# Mutations in a helical minibinder against a FeoA family protein

This site on a FeoA family protein from Dictyoglomus poses a mixed chemical problem. Leucine, isoleucine and proline side chains lie across its strands and loops, alongside amides, backbone polar groups and positively charged residues. A binder has to cover the nonpolar surface while leaving the polar groups a partner or access to water.

Target sequence: MIKKLIEMNKGQKGRVVAIRGGRGKILRLAEMGITPGEEVILLQKSLGPVIIKVKDTNLALGKGLAESILVEVGENGKN

Starting binder, 94 residues: HLITVFELQTYLAYVERTLAEAQADPSASPEMINTLKAQRSYLRSLLSRARRQGLTEASSEAEITEAEHKRLKRRFNMIDEFQEELDEAEEAAD

Predicted complex (target, then binder):
């Protein structure tokens, strides 16, 4: 299933499939290691910024960047 | 409300990075800078409180009040709005 990063549940693993935005957002996310094909784990989102784990690094993304990321979450036909 | 030391550290790093970027950006408003500084100080104080309570491991859970949770969240919302304004200004500069 494909959803926004911000729609993932805590602890859910997904793979980045697209970044919706201009070249600036794509470049900023790439500098953080976030590109299509990359695996991410949602760690927390209760305070607004989304905390994810990517490439052994934990980082927070503000609303604008987090909303631009589409992920594929996979369990046999479910999120 | 429970929040881990890991989460506090990660939010603090985000605020510190965002503040440094804002201070280097002539389009960033004084209000944005002040909001980021206030959030930085607040997160630092919560970490200090956790450390004084012996919560030293990243997985340790600190308790924060509903008022503290709402204050953090309100300021992060303000920071999001400021960042959107900067993103729009950056795109308009092309």
């Amino acid at each position: 299933m494909i959803k926004k990063l911000i729609e993932m549940n805590k602890g859910q693993k997904g793979r980045v499939v697209a970044i919706r935005g201009g070249r600036g957002k794509i470049l900023r996310l790439a500098e953080m290691g976030i590109t299509p094909g990359e695996e991410v784990i949602l760690l927390q989102k209760s305070l607004g910024p989304v905390i994810i784990k990517v490439k052994d690094t934990n980082l927070a993304l503000g609303k604008g960047l987090a909303e631009s990321i589409l992920v594929e979450v996979g369990e046999n036909g479910k999120n | 409300h429970l929040i881990t030391v890991f989460e506090l550290q990660t939010y603090l790093a985000y605020v510190e990075r965002t503040l440094a970027e804002a201070q280097a950006d002539p389009s960033a408003s004084p209000e944005m800078i002040n909001t980021l500084k206030a959030q930085r100080s607040y997160l630092r104080s919560l970490l200090s409180r956790a450390r004084r309570q012996g919560l030293t491991e990243a997985s340790s859970e600190a308790e924060i009040t509903e008022a503290e949770h709402k204050r953090l969240k309100r300021r992060f919302n303000m920071i999001d709005e400021f960042q959107e304004e900067l993103d729009e200004a950056e795109e308009a500069a092309d």

All structures and outcomes here come from computation, and none has been measured. Each trial mutates the binder and is compared with the baseline, the best design up to that point.

## Arg17 to Tyr

Mutating Arg17 to Tyr in binder helix 1 is predicted to impair binding. Arginine only grazes the target's Met32, and tyrosine finds no lasting partner. Binder Phe6 also loses target Ile51, so the cost may be indirect, although binder Tyr11 gains a hydrogen bond to the backbone of target Pro49.

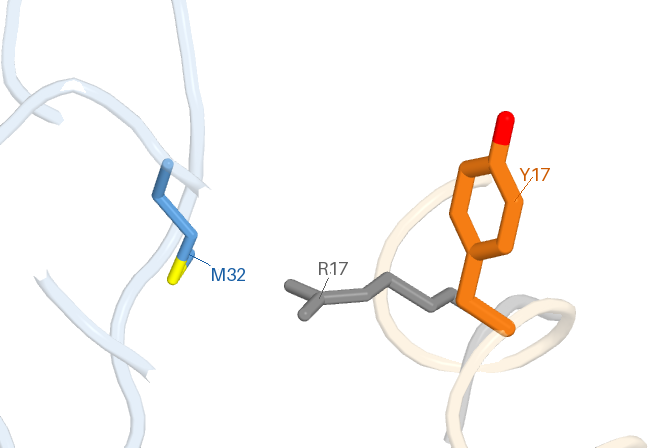
Arg17 to Tyr near target Met32, with the old side chain gray, the new one orange and target residues blue. Only one of the repeated predictions is pictured each time, with dashes for its possible hydrogen bonds; the discussion ignores those that don't recur across predictions.

## His69 to Phe

His69 to Phe, in helix 3, is predicted to be tolerated. The new ring keeps the contact with target Leu47 and adds the adjacent Ser46, whose backbone now hydrogen bonds to binder Lys73. These additions bring no clear advantage, and the starting design remains the baseline.

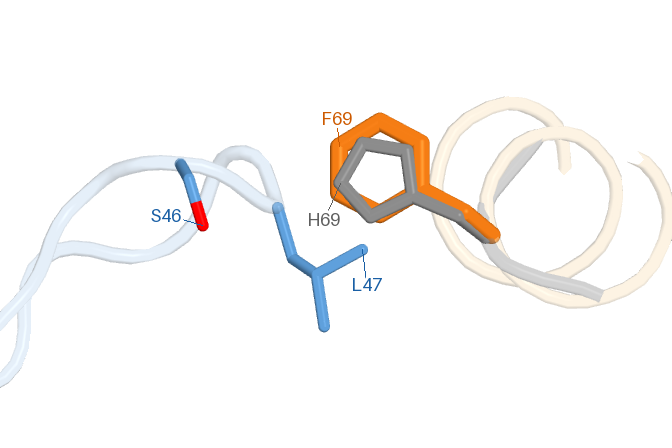
His69 to Phe beside target Ser46 and Leu47.

## Glu21 to Arg and Asp25 to Ser

With Glu21 to Arg in helix 1 and Asp25 to Ser in the following loop, the design ranks far higher. Neither acid has a steady target contact, nor does the serine. Arg21 lies against target Arg28 despite their like charges, as the flat ends of arginines sometimes do. Binder Thr10 also gains target Ala60, and binder Tyr14 gains target Leu61, suggesting a better seated helix. This trial cannot divide the credit, and both mutations enter the baseline.

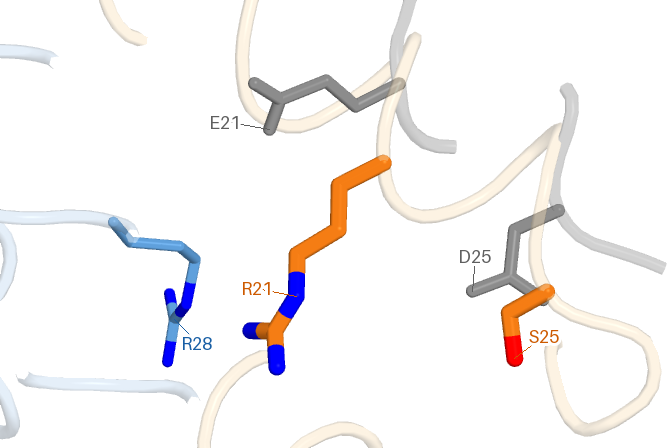
Glu21 to Arg and Asp25 to Ser, with target Arg28.

## Lys73 to Gln

Changing Lys73 to Gln in helix 3 leaves the ranking about level. Both side chains rest on target Leu47, and glutamine adds a hydrogen bond to the backbone of target Ser46. That bond may merely replace one to water, and lysine stays.

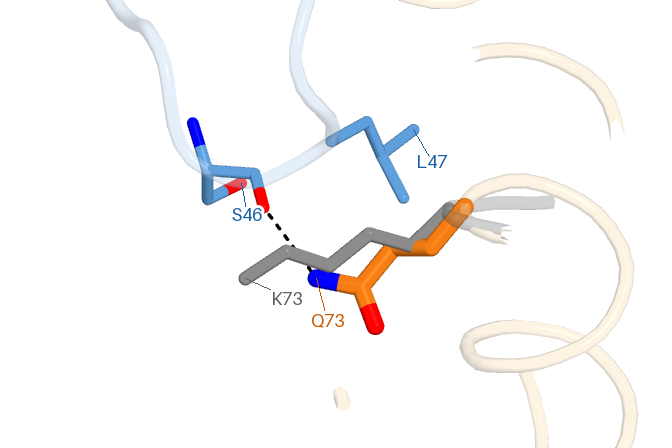
Lys73 to Gln next to target Ser46 and Leu47.

## Glu7 to Asp

Glu7 to Asp, in helix 1, is predicted to be tolerated but is not carried forward. Glutamate hydrogen bonds to target Gln44 and lies against both it and Ile51, while the shorter aspartate reaches only Ile51. Binder Phe6 also loses target Leu43 and Ile51. The hydrogen bond appears dispensable, at least while an acid remains here.

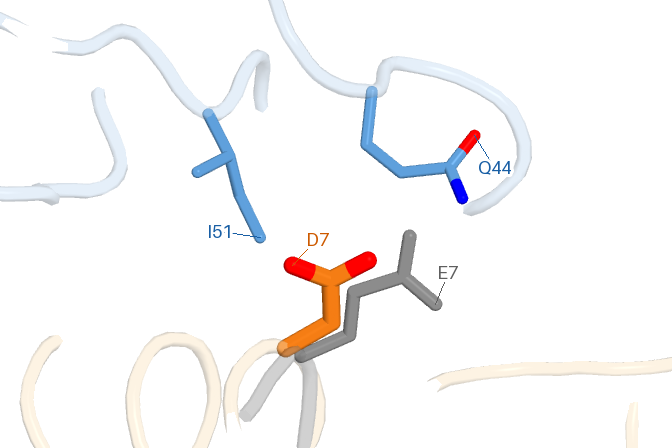
Glu7 to Asp with target Gln44 and Ile51.

## Glu7 to Phe and Tyr11 to Phe

Together, Glu7 to Phe and Tyr11 to Phe are predicted to be severely damaging. In the baseline, these helix 1 residues cover the target's Gln44, Leu47, Pro49 and Ile51. The mutations remove a carboxylate and a hydroxyl, but the variant cannot be placed reliably on the target, so there are no new contacts to explain the drop.

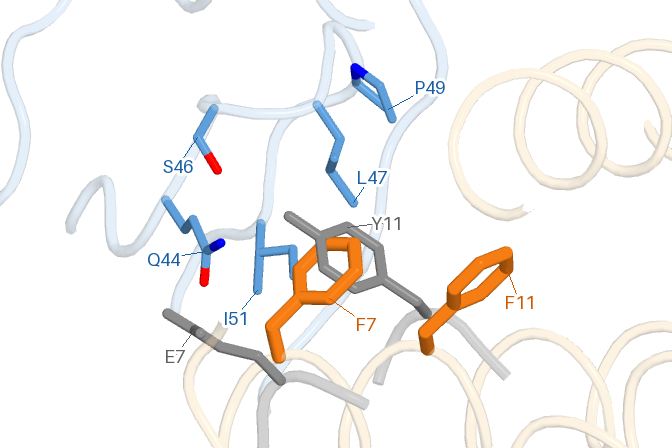
Glu7 to Phe and Tyr11 to Phe, with target Gln44, Leu47, Pro49 and Ile51.

## Glu7 to Tyr and Asp80 to Ser

Pairing Glu7 to Tyr with Asp80 to Ser gives a design that ranks far lower. Serine, in helix 3, preserves the packing and backbone hydrogen bond with target Lys63. Tyrosine trades the bond to target Gln44 for bonds to the target backbone at Gly48 and Pro49. The binder shifts, gaining contacts around that loop while its Thr10 loses target Leu59 and Ala60. The bulky ring may displace helix 1, though neither mutation is tested alone.

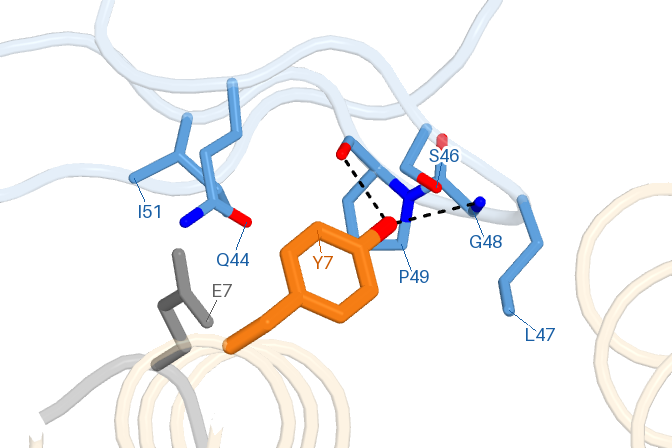
Glu7 to Tyr among target Gln44, Leu47, Gly48, Pro49 and Ile51.

## Leu72 to Lys

Leu72 to Lys, in helix 3, is predicted to impair binding greatly. Leucine sits against target Leu47, whereas lysine makes no stable contact. New hydrogen bonds from binder Glu7 and Tyr11 to the same target loop do not compensate. A charged group is probably ill suited to this nonpolar spot.

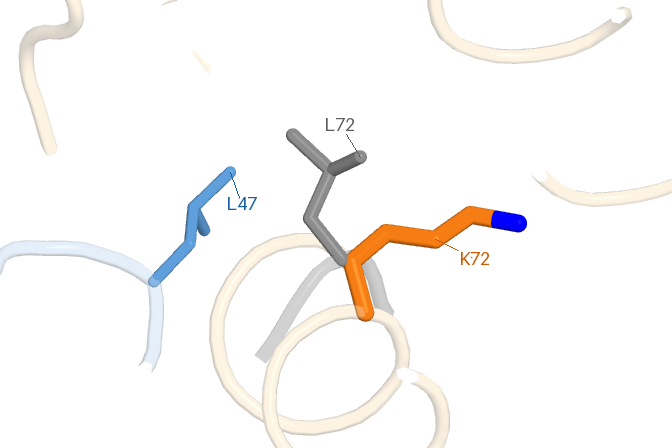
Leu72 to Lys near target Leu47.

## Glu7 to Leu and Leu72 to Ala

The combination of Glu7 to Leu and Leu72 to Ala ranks far below the baseline. Leucine still touches target Gln44 and Ile51 but cannot hydrogen bond, and alanine scarcely reaches target Leu47. Binder His69 gains target Ser46, while binder Phe6 and Tyr14 lose packing. The missing acid, the smaller side chain at position 72, or both could be responsible.

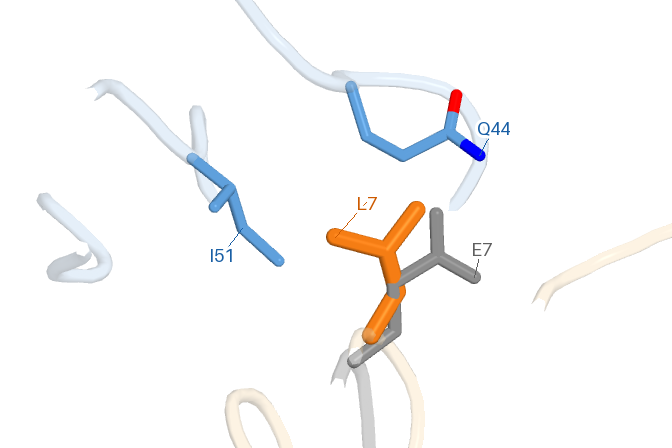
Glu7 to Leu beside target Gln44 and Ile51.

## Tyr11 to Ile

Mutating Tyr11 to Ile makes little difference to the ranking. Isoleucine retains target Pro49 and Ile51 but gives up Leu47, which also loses binder Phe76 and gains binder Ile3. An aromatic ring seems optional here, though the baseline keeps tyrosine.

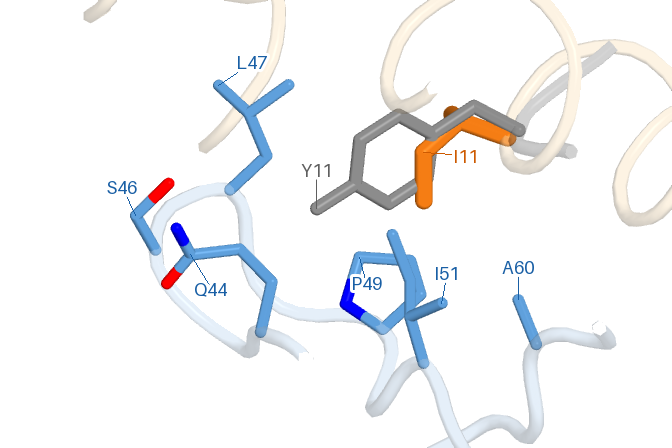
Tyr11 to Ile, with target residues including Leu47, Pro49 and Ile51.

## Tyr11 to Leu

Tyr11 to Leu is predicted to be tolerated, without displacing the baseline. Leucine also loses target Leu47 while holding Pro49 and Ile51, which suggests that the latter pair matters more at this position.

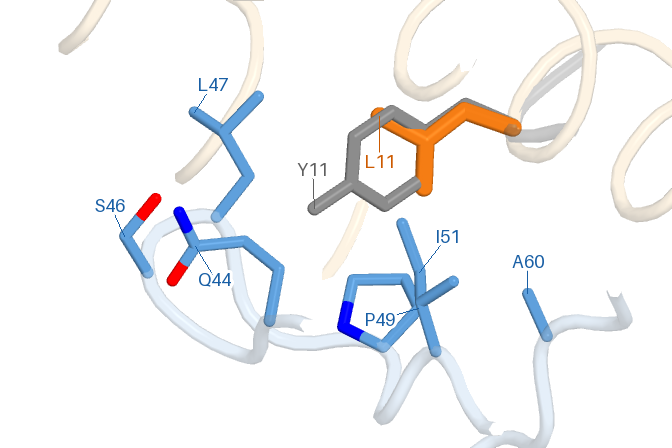
Tyr11 to Leu near target Leu47, Pro49 and Ile51.

## Arg21 to Asn

Changing Arg21 to Asn is predicted to be damaging. The shorter side chain loses target Arg28, and binder Tyr14 comes off target Leu61. With Ser25 unchanged, this supports a contribution from the binder's arginine itself, perhaps through packing that neither glutamate nor asparagine provides.

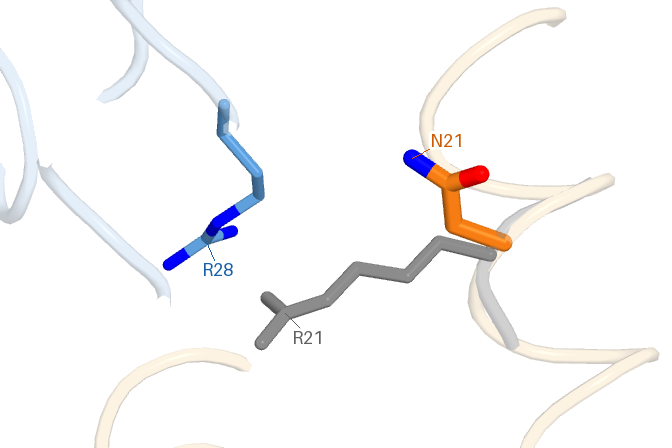
Arg21 to Asn with target Arg28.

## Phe6 to Glu

Phe6 to Glu, in helix 1, is predicted to improve binding. Phenylalanine lies against target Leu43, Ile51 and Asn58. Glutamate exchanges that packing for a hydrogen bond to Asn58, which now touches binder Thr10 too. A polar partner seems to suit this target amide better than a ring does, and Glu6 joins the baseline.

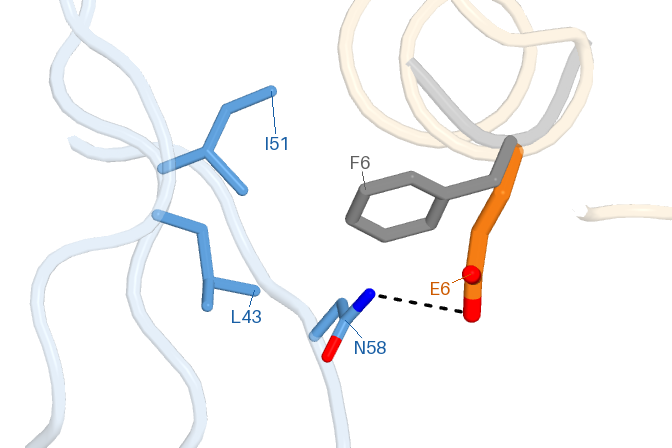
Phe6 to Glu beside target Leu43, Ile51 and Asn58.

## His69 to Val

With His69 to Val, the design ranks about the same, so histidine stays. Valine only brushes target Leu47, where histidine packs, and binder Leu72 loses that contact too. This suggests that the earlier penalty for lysine at position 72 involves more than lost packing.

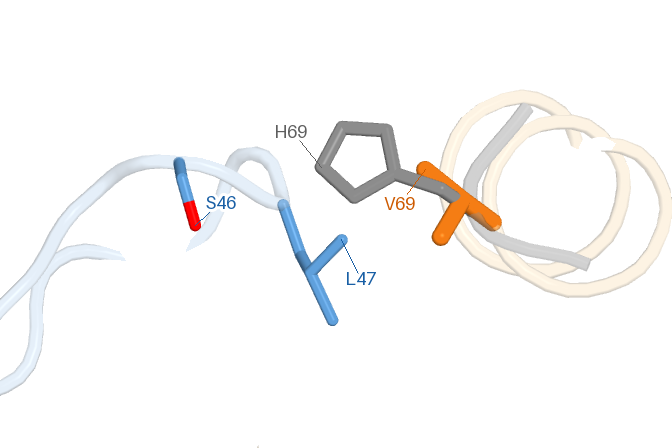
His69 to Val near target Ser46 and Leu47.

## Tyr11 to Met

Tyr11 to Met ranks lower than the baseline. Methionine keeps target Leu47 but loses Pro49 and Ile51, the reverse of isoleucine and leucine. Binder Lys73 and Phe76 also leave target Leu47 as binder Ile3 meets it. The lost hold on the target's Pro49 and Ile51 is a plausible cause.

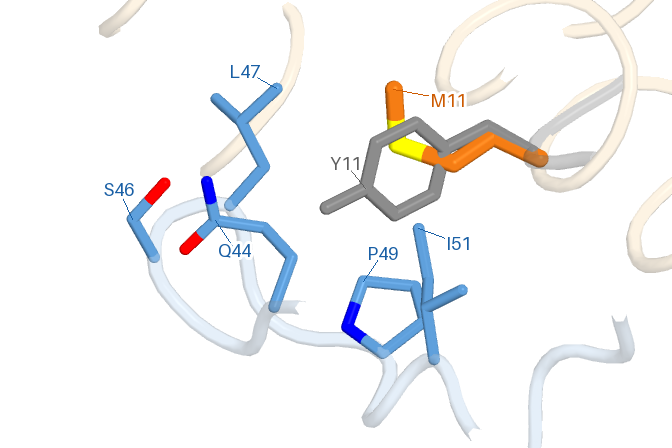
Tyr11 to Met among target Gln44, Ser46, Leu47, Pro49 and Ile51.

## Ala67 to Glu

Ala67 to Glu, in helix 3, is predicted to be neutral and is not kept. Neither side chain engages the target steadily, consistent with the lack of effect.

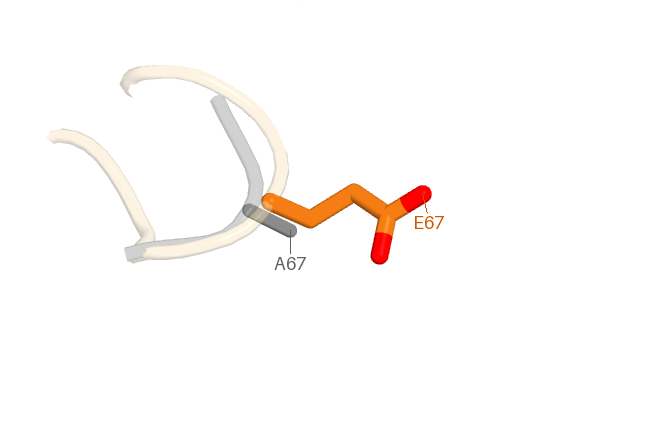
Ala67 to Glu, with no target residue near enough to draw.

## Arg44 to Lys and Asn77 to Ala

The binder mutations Arg44 to Lys in helix 2 and Asn77 to Ala in helix 3 are predicted to be tolerated together. Neither position has a lasting target contact before or after, and the baseline stands.

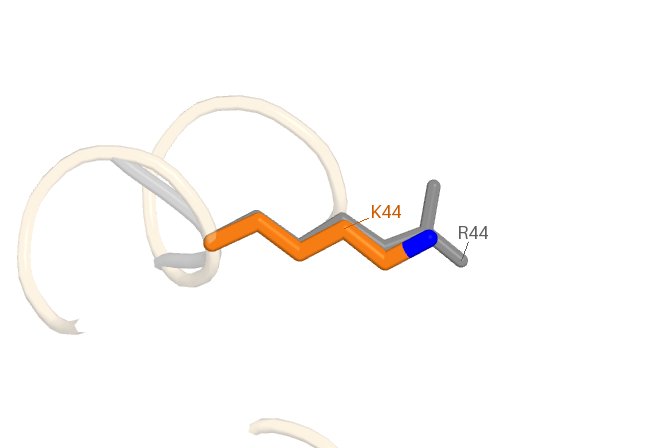
Arg44 to Lys, with no target residue within drawing range.

## Tyr11 to His and Leu72 to Met

Combining Tyr11 to His with Leu72 to Met is predicted to impair binding. Histidine keeps target Leu47, Pro49 and Ile51, and methionine keeps Leu47. The contacts do not explain the result, and neither mutation can be singled out.

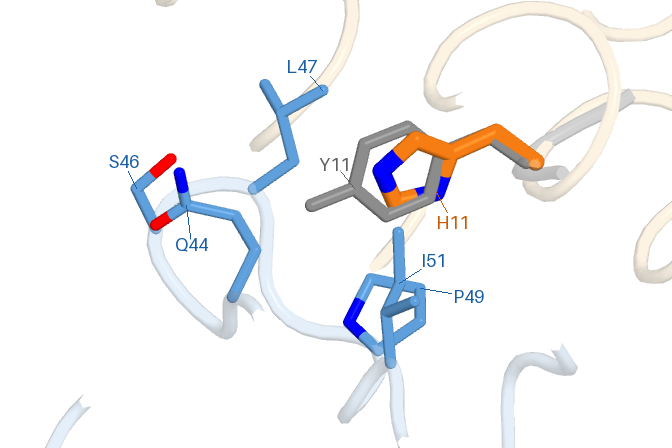
Tyr11 to His with target Gln44, Ser46, Leu47, Pro49 and Ile51.

## Phe6 to Glu, Glu21 to Arg and Asp25 to Ser together

The best design overall carries Phe6 to Glu, Glu21 to Arg and Asp25 to Ser. It ranks far higher than the start, and its interface is predicted with confidence.

Final sequence: HLITVEELQTYLAYVERTLARAQASPSASPEMINTLKAQRSYLRSLLSRARRQGLTEASSEAEITEAEHKRLKRRFNMIDEFQEELDEAEEAAD

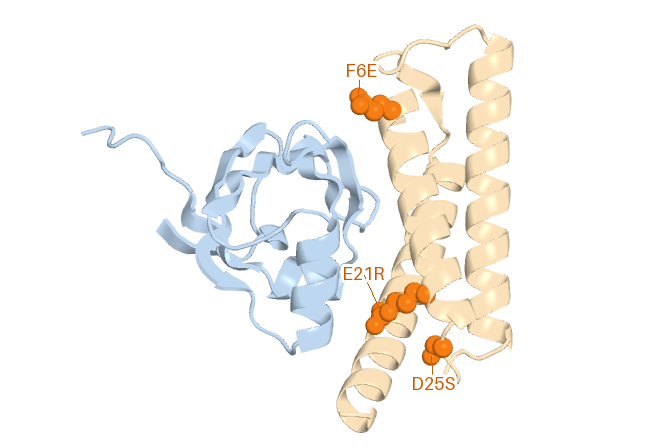
The final complex, with the target pale blue, the binder pale orange and side chains that differ from the start as orange spheres.

## What this target wants from a binder

The predictions favor a helix 1 that covers the target's Pro49, Ile51 and the stretch from Asn58 to Gly62, here using binder Thr10, Tyr11 and Tyr14. Position 11 accepts tyrosine, isoleucine or leucine. Polar residues are favored on either side: glutamate at 6 for target Asn58, either acid at 7, arginine at 21 against target Arg28, and arginine at 17, which in the final model meets target Met32 and the Ala60 backbone.

On helix 3, binder His69, Leu72, Lys73 and Phe76 surround target Leu47. Leucine is the preferred residue among those tried at 72, while 69 and 73 are more permissive. Binder Asp80 hydrogen bonds to the backbone of target Lys63, and binder Asp87 forms a salt bridge with target Arg28, though no trial isolates either.

The predictions argue against lysine at 72, methionine at 11, tyrosine at 17 and asparagine at 21. Large nonpolar or aromatic residues at 7 also look risky, although each appears only alongside a second mutation. Extra hydrogen bonds to the target loop around Leu47 bring no predicted gain in any variant that makes them.